# Nanobody mutations against Nematocida TSR2

The target was the pre-rRNA-processing protein TSR2 from Nematocida.

Target sequence: MLGVDASSKLFFTAIMGWEPITDMIEEGLAPEEIDVISASISDTLSEFGRINKTDSIVLDLEDFLHSVFEEYGVSVSDELLSELVELVMKIHNTKNKNRE

Starting nanobody, numbered sequentially along the chain: QVQLVESGGGLVQAGGSLRLSCAASRRGFSFYVAAWFRQAPGKEREFVAKISRFGGSTTYGDSVKGRFTISRDNAEYLVYLQMDSLKPEDTAVYYCAAGLRSSLDLPLSLVRYWGQGTQVTVSS

Folding the sequences together gives this model.
């Protein structure tokens, strides 16, 4: 229970504000799937303290997001994907700022 | 689109051991729960074992508890199934699986990606 639901909600909000998401929803991405993706991010990143841009988990996160969103037939530039990764990192690191 | 490829299947005598490996095609695999399922001829695909994203939690089907061990190496995008004290009843095609929900053993529709399967045959 420690902060997982709160972090997952923030990741959900980040994804819902991400430019391509409306087109993906139109192509069949259910909001429930976004919940599941958000929870996966929260669960995985909870194993880490602050994350640096060069850490291997950041490349894993980028690849994960690519893998789950590529199924909806919407073109997503590397720049758009990187923007979502950076926002997820910011959310995570802000939460973990108080733990250091 | 994660591809999963199993290896390590084969013929083994009862009481023997075998180690299956599952290689994932991409590094984002660490964000997935991983599992092994098996399907014997004429039977439905059944759950064998699952492992959390970083290995802190494992769950086993009742028929394999104490004999099988699931593990993972996220740095190499690998999942393993160590199978000890093998019985003829363990004969099946074994499938690697990945999903986002920890309950991917209930139901099978929660599995997002399946491997092609590897045959394990246990002879008496």
């Amino acid at each position: 229970m420690l902060g997982v639901d709160a972090s997952s909600k923030l990741f959900f909000t980040a994804i819902m504000g991400w430019e391509p998401i409306t087109d993906m929803i139109e192509e069949g991405l259910a909001p429930e799937e976004i919940d599941v993706i958000s929870a996966s991010i929260s669960d995985t990143l909870s194993e880490f303290g602050r994350i640096n841009k060069t850490d291997s988990i950041v490349l894993d996160l980028e690849d994960f997001l690519h893998s789950v969103f590529e199924e909806y037939g919407v073109s997503v530039s590397d720049e758009l994907l990187s923007e979502l990764v950076e926002l997820v990192m910011k959310i995570h690191n802000t939460k973990n700022k108080n733990r250091e | 689109q994660v591809q999963l490829v199993e290896s390590g299947g084969g013929l083994v005598q009862a009481g023997g051991s075998l180690r299956l490996s599952c290689a994932a095609s991409r590094r984002g695999f660490s964000f997935y729960v991983a599992a092994w399922f098996r399907q014997a001829p004429g039977k439905e695909r059944e759950f064998v074992a699952k492992i959390s994203r970083f290995g802190g939690s494992t769950t086993y089907g009742d028929s394999v508890k104490g004999r099988f061990t699931i593990s993972r190496d996220n740095a190499e995008y690998l999942v393993y199934l160590q199978m000890d004290s093998l019985k003829p009843e363990d004969t099946a095609v074994y499938y690697c699986a990945a999903g986002l929900r920890s309950s991917l053993d209930l139901p099978l529709s929660l599995v997002r990606y399946w491997g092609q399967g590897t045959q394990v045959t246990v002879s008496s």

All structures here were computed rather than measured, so every effect on binding is a prediction.

## R27N and F54W

Combining R27N in CDR1 with F54W in CDR2 was predicted to diminish binding. R27 had formed a salt bridge with target D60 and hydrogen bonds with target S56 and D63, whereas the short, neutral asparagine only rested against D60 and D63. W54 kept the phenylalanine's contacts and also reached target I57. The lost charge pairing may have outweighed that gain, though this mutant did not separate the two effects.

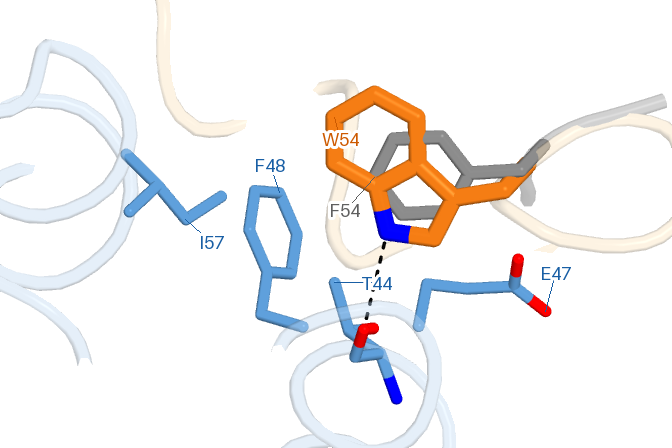
F54W near target T44, E47, F48 and I57, with the old side chain in gray, the new one in orange and target residues in blue. Here and below, any dashes link polar atoms that lie close in one sampled model; a bond that most other predictions lack is treated as absent in the text.

## Y32T

With Y32T in CDR1, predicted binding was much weaker. The tyrosine had laid its ring against target F64 and hydrogen-bonded to target S67. Threonine also has a hydroxyl, but it made no lasting contact, probably because it was too short to reach this helix.

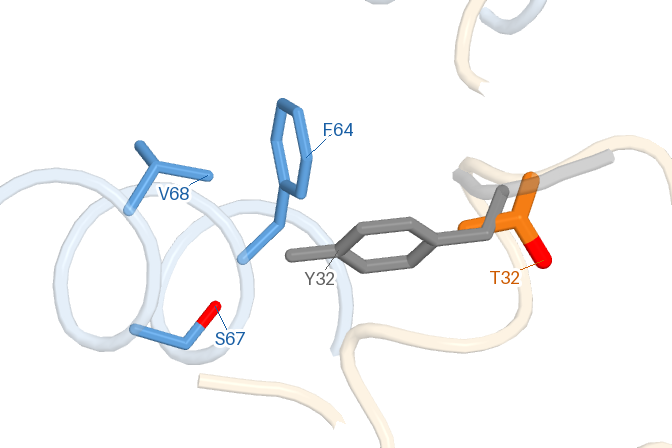
Y32T beside target F64, S67 and V68.

## R27K and G28L

The CDR1 mutant with R27K and G28L was far less likely to bind, by the model. No reliable binding mode emerged, so its contacts could not be read. Lysine preserved the positive charge, while leucine added bulk where the G28 backbone had hydrogen-bonded to target D63. Crowding there was a plausible but unconfirmed cause.

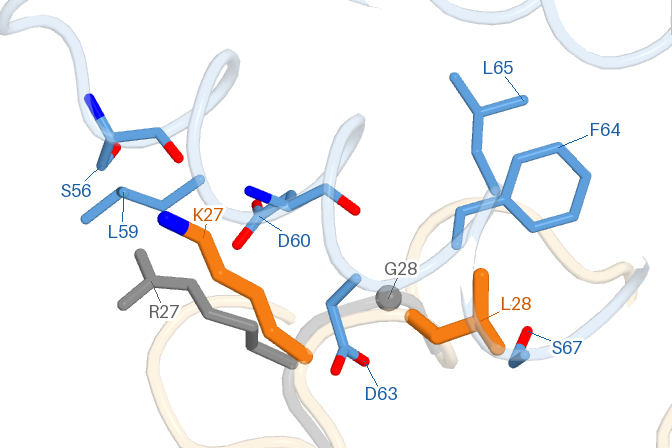
R27K and G28L laid onto the earlier design's pose, near target S56, D60, D63 and F64.

## R26Y and F54N

R26Y in CDR1 together with F54N came out behind in the prediction. R26 had formed salt bridges with target D63 and E70 and a hydrogen bond with target H66; tyrosine merely leaned on D63. N54 hydrogen-bonded to target E47 but gave up the ring's packing on target T44 and F48. Either loss could have mattered.

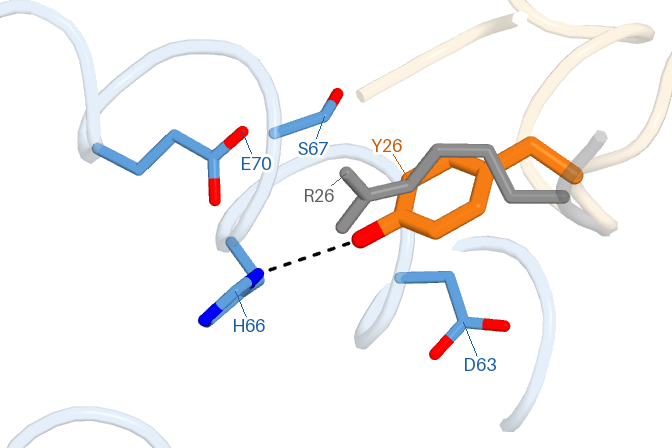
R26Y beside target D63, H66, S67 and E70.

## G28P

Predicted affinity decreased sharply with G28P. Proline touched target D63 and F64, but the backbone hydrogen bond to D63 disappeared, as expected for a residue with no amide hydrogen. Binder R26 and R27 also lost contacts, suggesting that the loop needed glycine's small size or flexibility to sit against the helix.

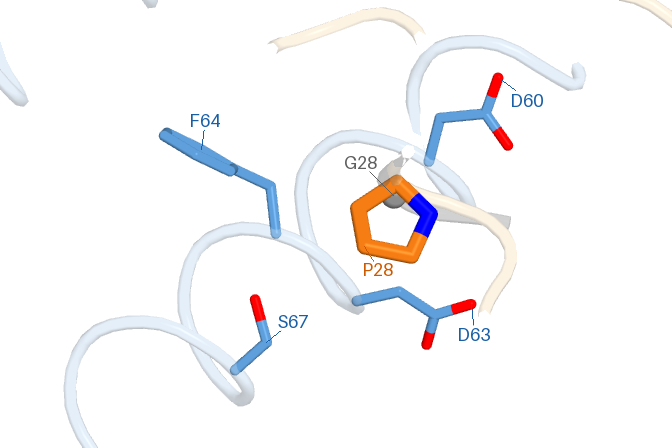
G28P near target D60, D63, F64 and S67.

## S30G and F31L

Pairing S30G with F31L in CDR1 was predicted to diminish binding greatly. The model could not place this mutant with confidence. S30 had hydrogen-bonded to target D60, and F31 had sat between helices in a largely hydrophobic pocket that included target I41, T44, I57, L61 and F64. Leucine may have underfilled the pocket, and glycine may have loosened the loop.

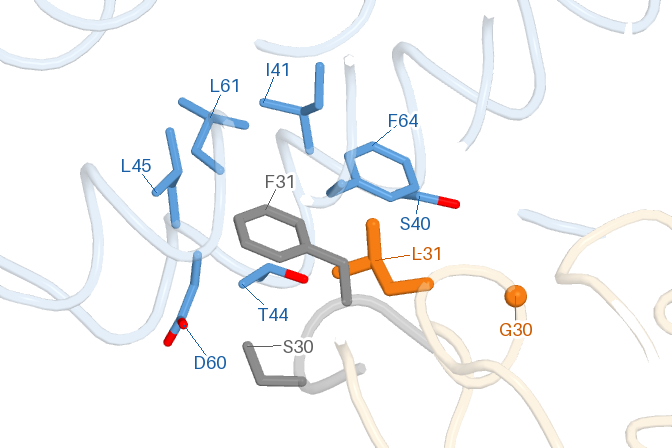
S30G and F31L near target T44, D60, L61 and F64.

## R27Q and F31W

The mutant carrying R27Q and F31W came out far behind in the prediction. Its position on the target was too uncertain to interpret. Glutamine removed the charge that had paired with target D60, and tryptophan may have been too large for the pocket that held F31.

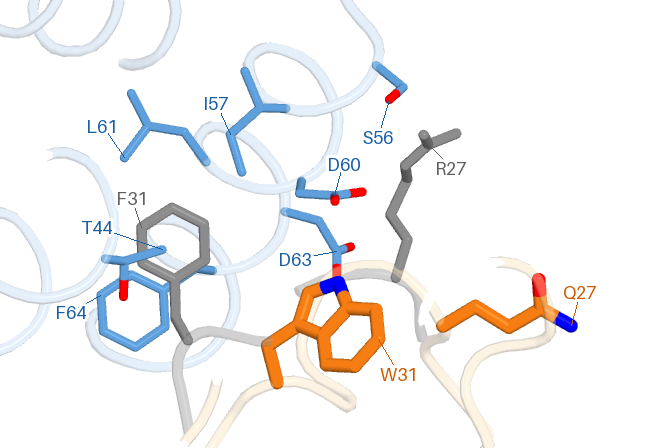
R27Q and F31W laid onto the earlier design's pose, near target T44, I57, D60, L61 and F64.

## L100F and R112Y

Predicted binding was much weaker with L100F and R112Y in CDR3. F100 retained leucine's packing on target V36 and F64 and added target I37. Y112 offered only a hydrogen bond to target E33, where arginine had made salt bridges with both E33 and target E71. Losing a positive charge between these glutamates was a likely cost, although the larger ring at binder position 100 could also have contributed.

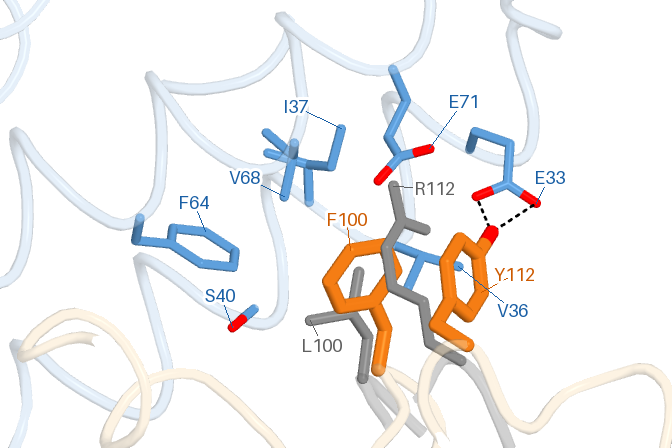
L100F and R112Y near target E33, V36, I37, F64 and E71.

## R53G

R53G in CDR2 was predicted to boost binding. The arginine had contacted target S40 and T44 and formed a salt bridge with target D43, none of which glycine retained. Its neighbors adjusted: binder F54 reached target I57 and D60, and the backbone hydrogen bond of binder F31 moved from S40 to T44. Removing the long side chain may have let these aromatic residues settle more favorably. This mutant became the running best and the basis for subsequent mutations.

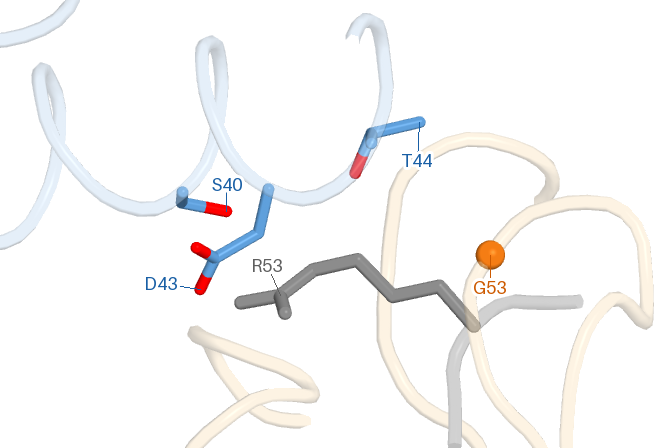
R53G beside target S40, D43 and T44.

## S30F

S30F made the nanobody less likely to bind than the running best, by the model. Both serine and phenylalanine rested against target D60, so the ring found no new partner. Binder F54 lost its own contact with D60, and binder F31 lost its hydrogen bond to target T44, hinting that the extra bulk disturbed its neighbors.

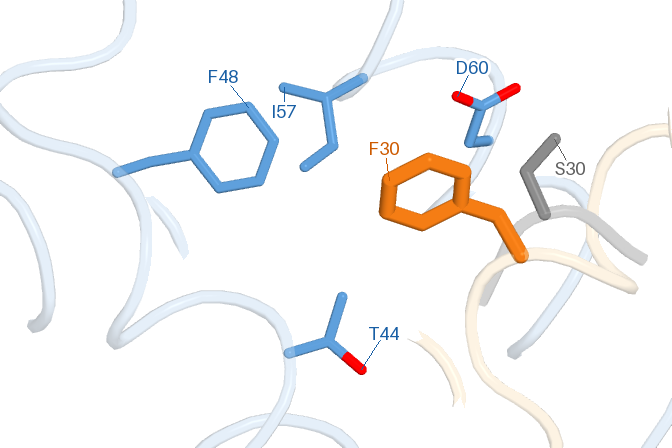
S30F near target T44, F48, I57 and D60.

## P107D

Predicted affinity was essentially unchanged by P107D in CDR3. Neither proline nor aspartate made sustained contact with the target, which fitted the neutral result. The running best kept P107.

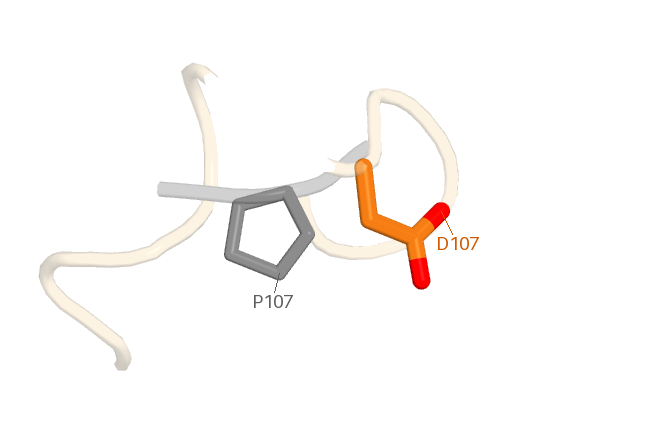
P107D, with no target residue close enough to be drawn.

## R26G and R27S

With R26G and R27S together, predicted affinity decreased steeply. The arginines had paired with target D60, D63 and E70 along one face of a helix. G26 made no stable contact, S27 only lay against D63, and binder G28 lost its backbone hydrogen bond to that residue. This acidic stretch appeared to favor long, positively charged partners.

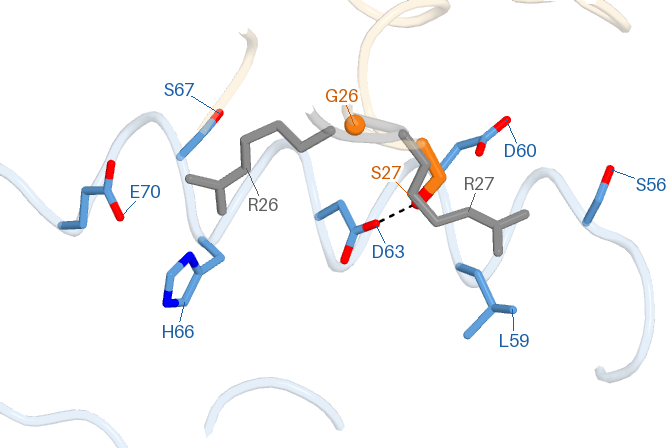
R26G and R27S near target D60, D63, H66 and E70.

## R27Y and Y32R

Introducing R27Y and Y32R was predicted to diminish binding severely. R32 preserved the tyrosine's contacts with target F64 and S67 and added a salt bridge to target E71. Y27, however, left the arginine's site around target D60 and lay against S67, while binder R26 lost several contacts. The new salt bridge apparently could not compensate for the rearranged loop.

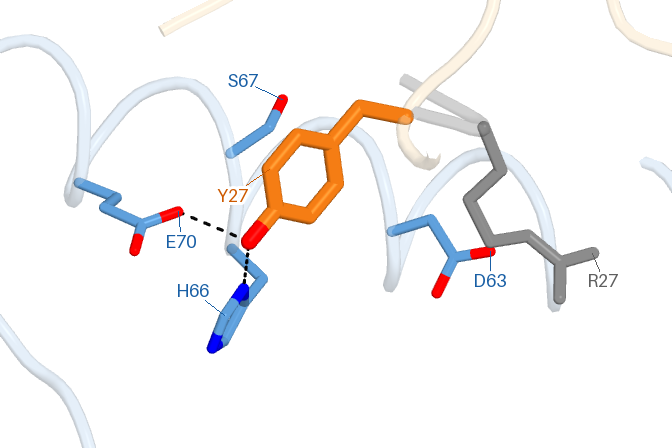
R27Y near target D63, H66, S67 and E70, with the old binder laid onto the new pose.

## R101I

The CDR3 mutant R101I came out about level in the prediction. In the running best, R101 lay along target V36, A39 and S40 and formed a salt bridge with target D43. I101 kept none of that packing or charge pairing and made a backbone hydrogen bond to S40, so the salt bridge seemed dispensable. The running best was unchanged.

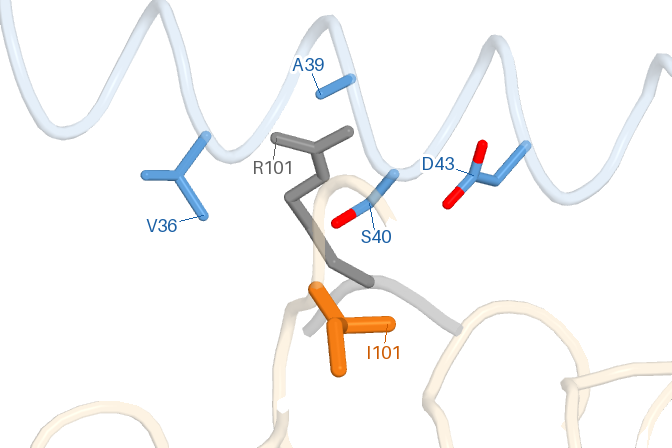
R101I beside target V36, A39, S40 and D43.

## G28R

G28R left the nanobody far less likely to bind, by the model. Arginine gained a salt bridge with target D60 and packed against target L59, but glycine's backbone hydrogen bond to target D63 was lost. Binder R26 and R27 shed contacts too. As with proline, adding a side chain here seemed to unseat the loop, even when its charge complemented the target.

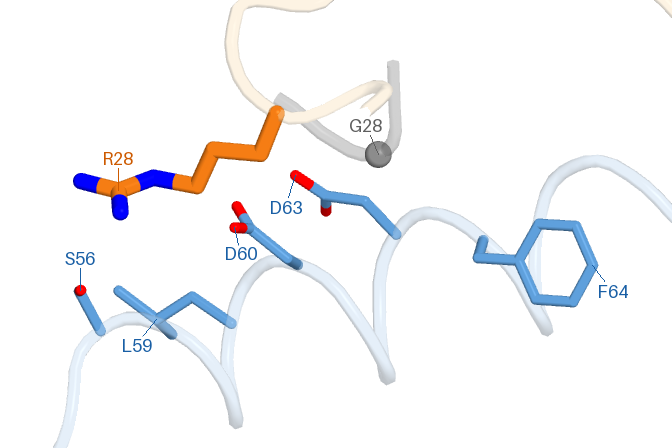
G28R near target S56, L59, D60, D63 and F64.

## R27L

Predicted binding was much weaker with R27L alone. Leucine preserved the packing on target L59, D60 and D63 and the backbone hydrogen bond to D63. It lacked the salt bridge to D60 and the hydrogen bond to the backbone of target S56. This pointed to arginine's charged, hydrogen-bonding tip as the important feature of the position.

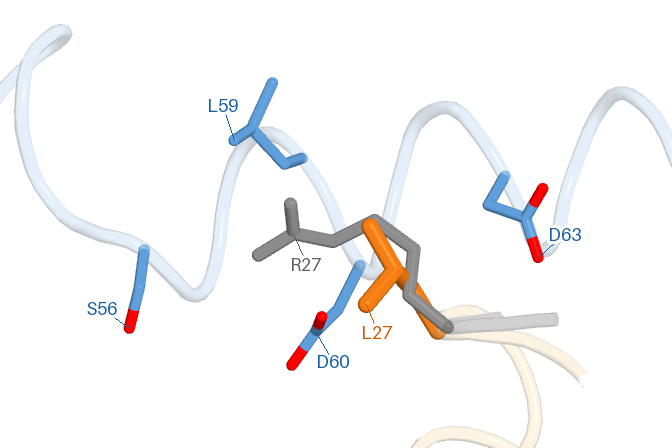
R27L beside target S56, L59, D60 and D63.

## R101I and P107D

Predicted affinity increased when R101I and P107D were combined. I101 packed against target V36 and gave up arginine's salt bridge to target D43, while D107 stayed clear of the target. Binder L100 gained contact with target V68, and binder R112 lost its salt bridge to target E71. Each mutation had been neutral alone, so the gain belonged to the pair. A subtle reshaping of CDR3 was possible, but the contacts gave no clear explanation. This mutant became the running best.

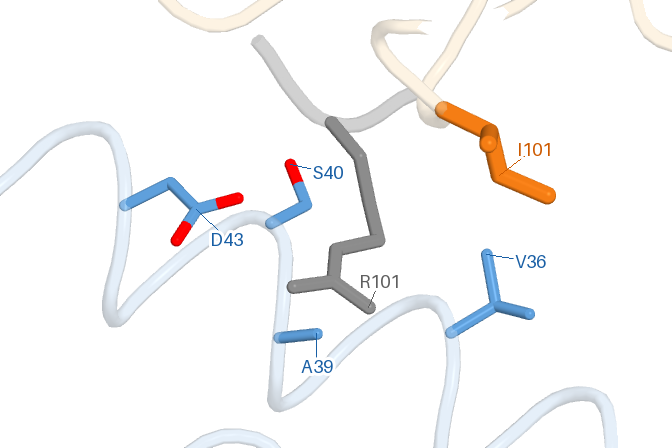
R101I in the double mutant, beside target V36, A39, S40 and D43.

## Y113R

Y113R in CDR3 was predicted to have little effect on binding. The tyrosine had hydrogen-bonded to target E71, whereas arginine found no steady partner despite its complementary charge. That hydrogen bond, to a residue in a target loop, probably contributed little. The running best kept Y113.

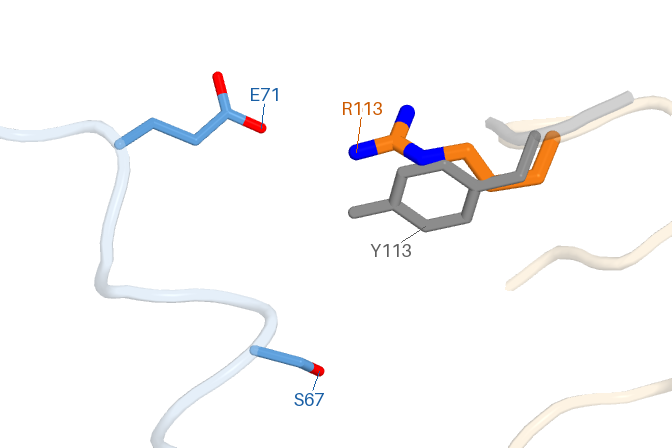
Y113R near target S67 and E71.

## G28V and F31Q

G28V with F31Q came out far behind the running best in the prediction. The model found no dependable pose. Valine placed a branched side chain where the G28 backbone had met target D63, and glutamine put a polar group in place of the ring nestled among target L45, I57, L61 and F64. Either could have disrupted the fit.

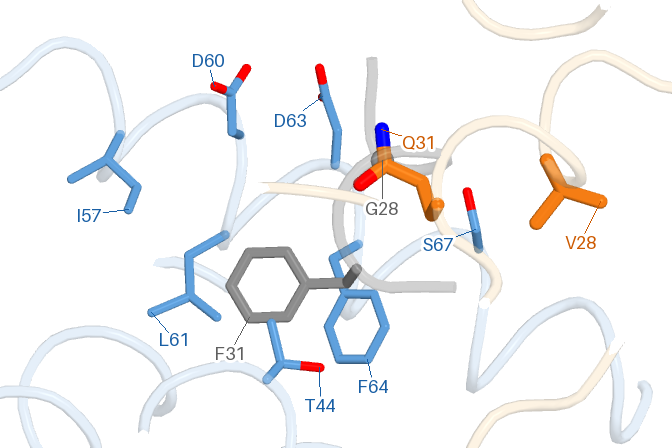
G28V and F31Q near target T44, I57, D60, L61, D63 and F64.

## The final design

The best design overall carried R53G, R101I and P107D. Its predicted binding was much stronger than that of the starting nanobody, and its interface was modeled with confidence.

Final sequence: QVQLVESGGGLVQAGGSLRLSCAASRRGFSFYVAAWFRQAPGKEREFVAKISGFGGSTTYGDSVKGRFTISRDNAEYLVYLQMDSLKPEDTAVYYCAAGLISSLDLDLSLVRYWGQGTQVTVSS

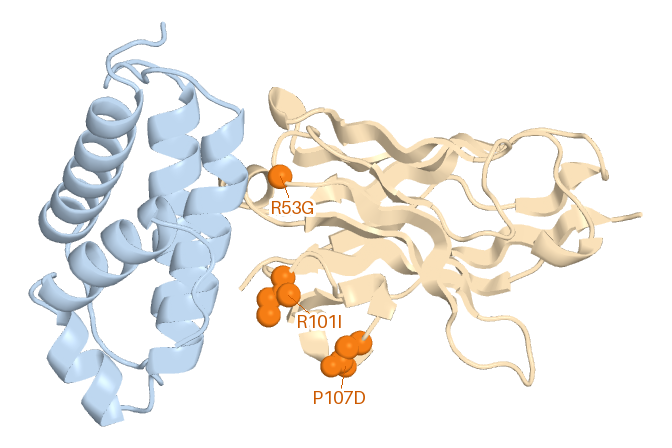
The final complex, with the target in pale blue, the binder in pale orange and the side chains that differ from the start as orange spheres.

## What the predictions favored against TSR2

The predictions favored an interface carried mainly by CDR1, lying along the target helix from S56 to E70. Binder position 27 called for arginine, reaching target D60 and the S56 backbone, and position 28 for glycine, with its backbone bonded to target D63. Position 32 suited tyrosine, spanning target F64 and S67, and position 30 did better with serine than with a bulky ring.

The best design also kept R26 against target D63 and E70, F31 in the hydrophobic pocket around target L45, I57, L61 and F64, and F54 against target T44 and F48. In CDR3, L100 covered target V36, F64 and V68, and R112 paired with target E33. These binder positions were only changed alongside others, so their individual importance remained less certain.

Near target S40 and D43, the predictions preferred glycine to arginine at binder position 53, and isoleucine at 101 when accompanied by aspartate at 107. Salt bridges to D43 appeared expendable, as did the hydrogen bond from binder Y113 to target E71. The changes to avoid, by the model, were removing the CDR1 arginines, adding a side chain at binder position 28, shortening Y32 or disturbing F31, even when a mutation offered a new contact in return.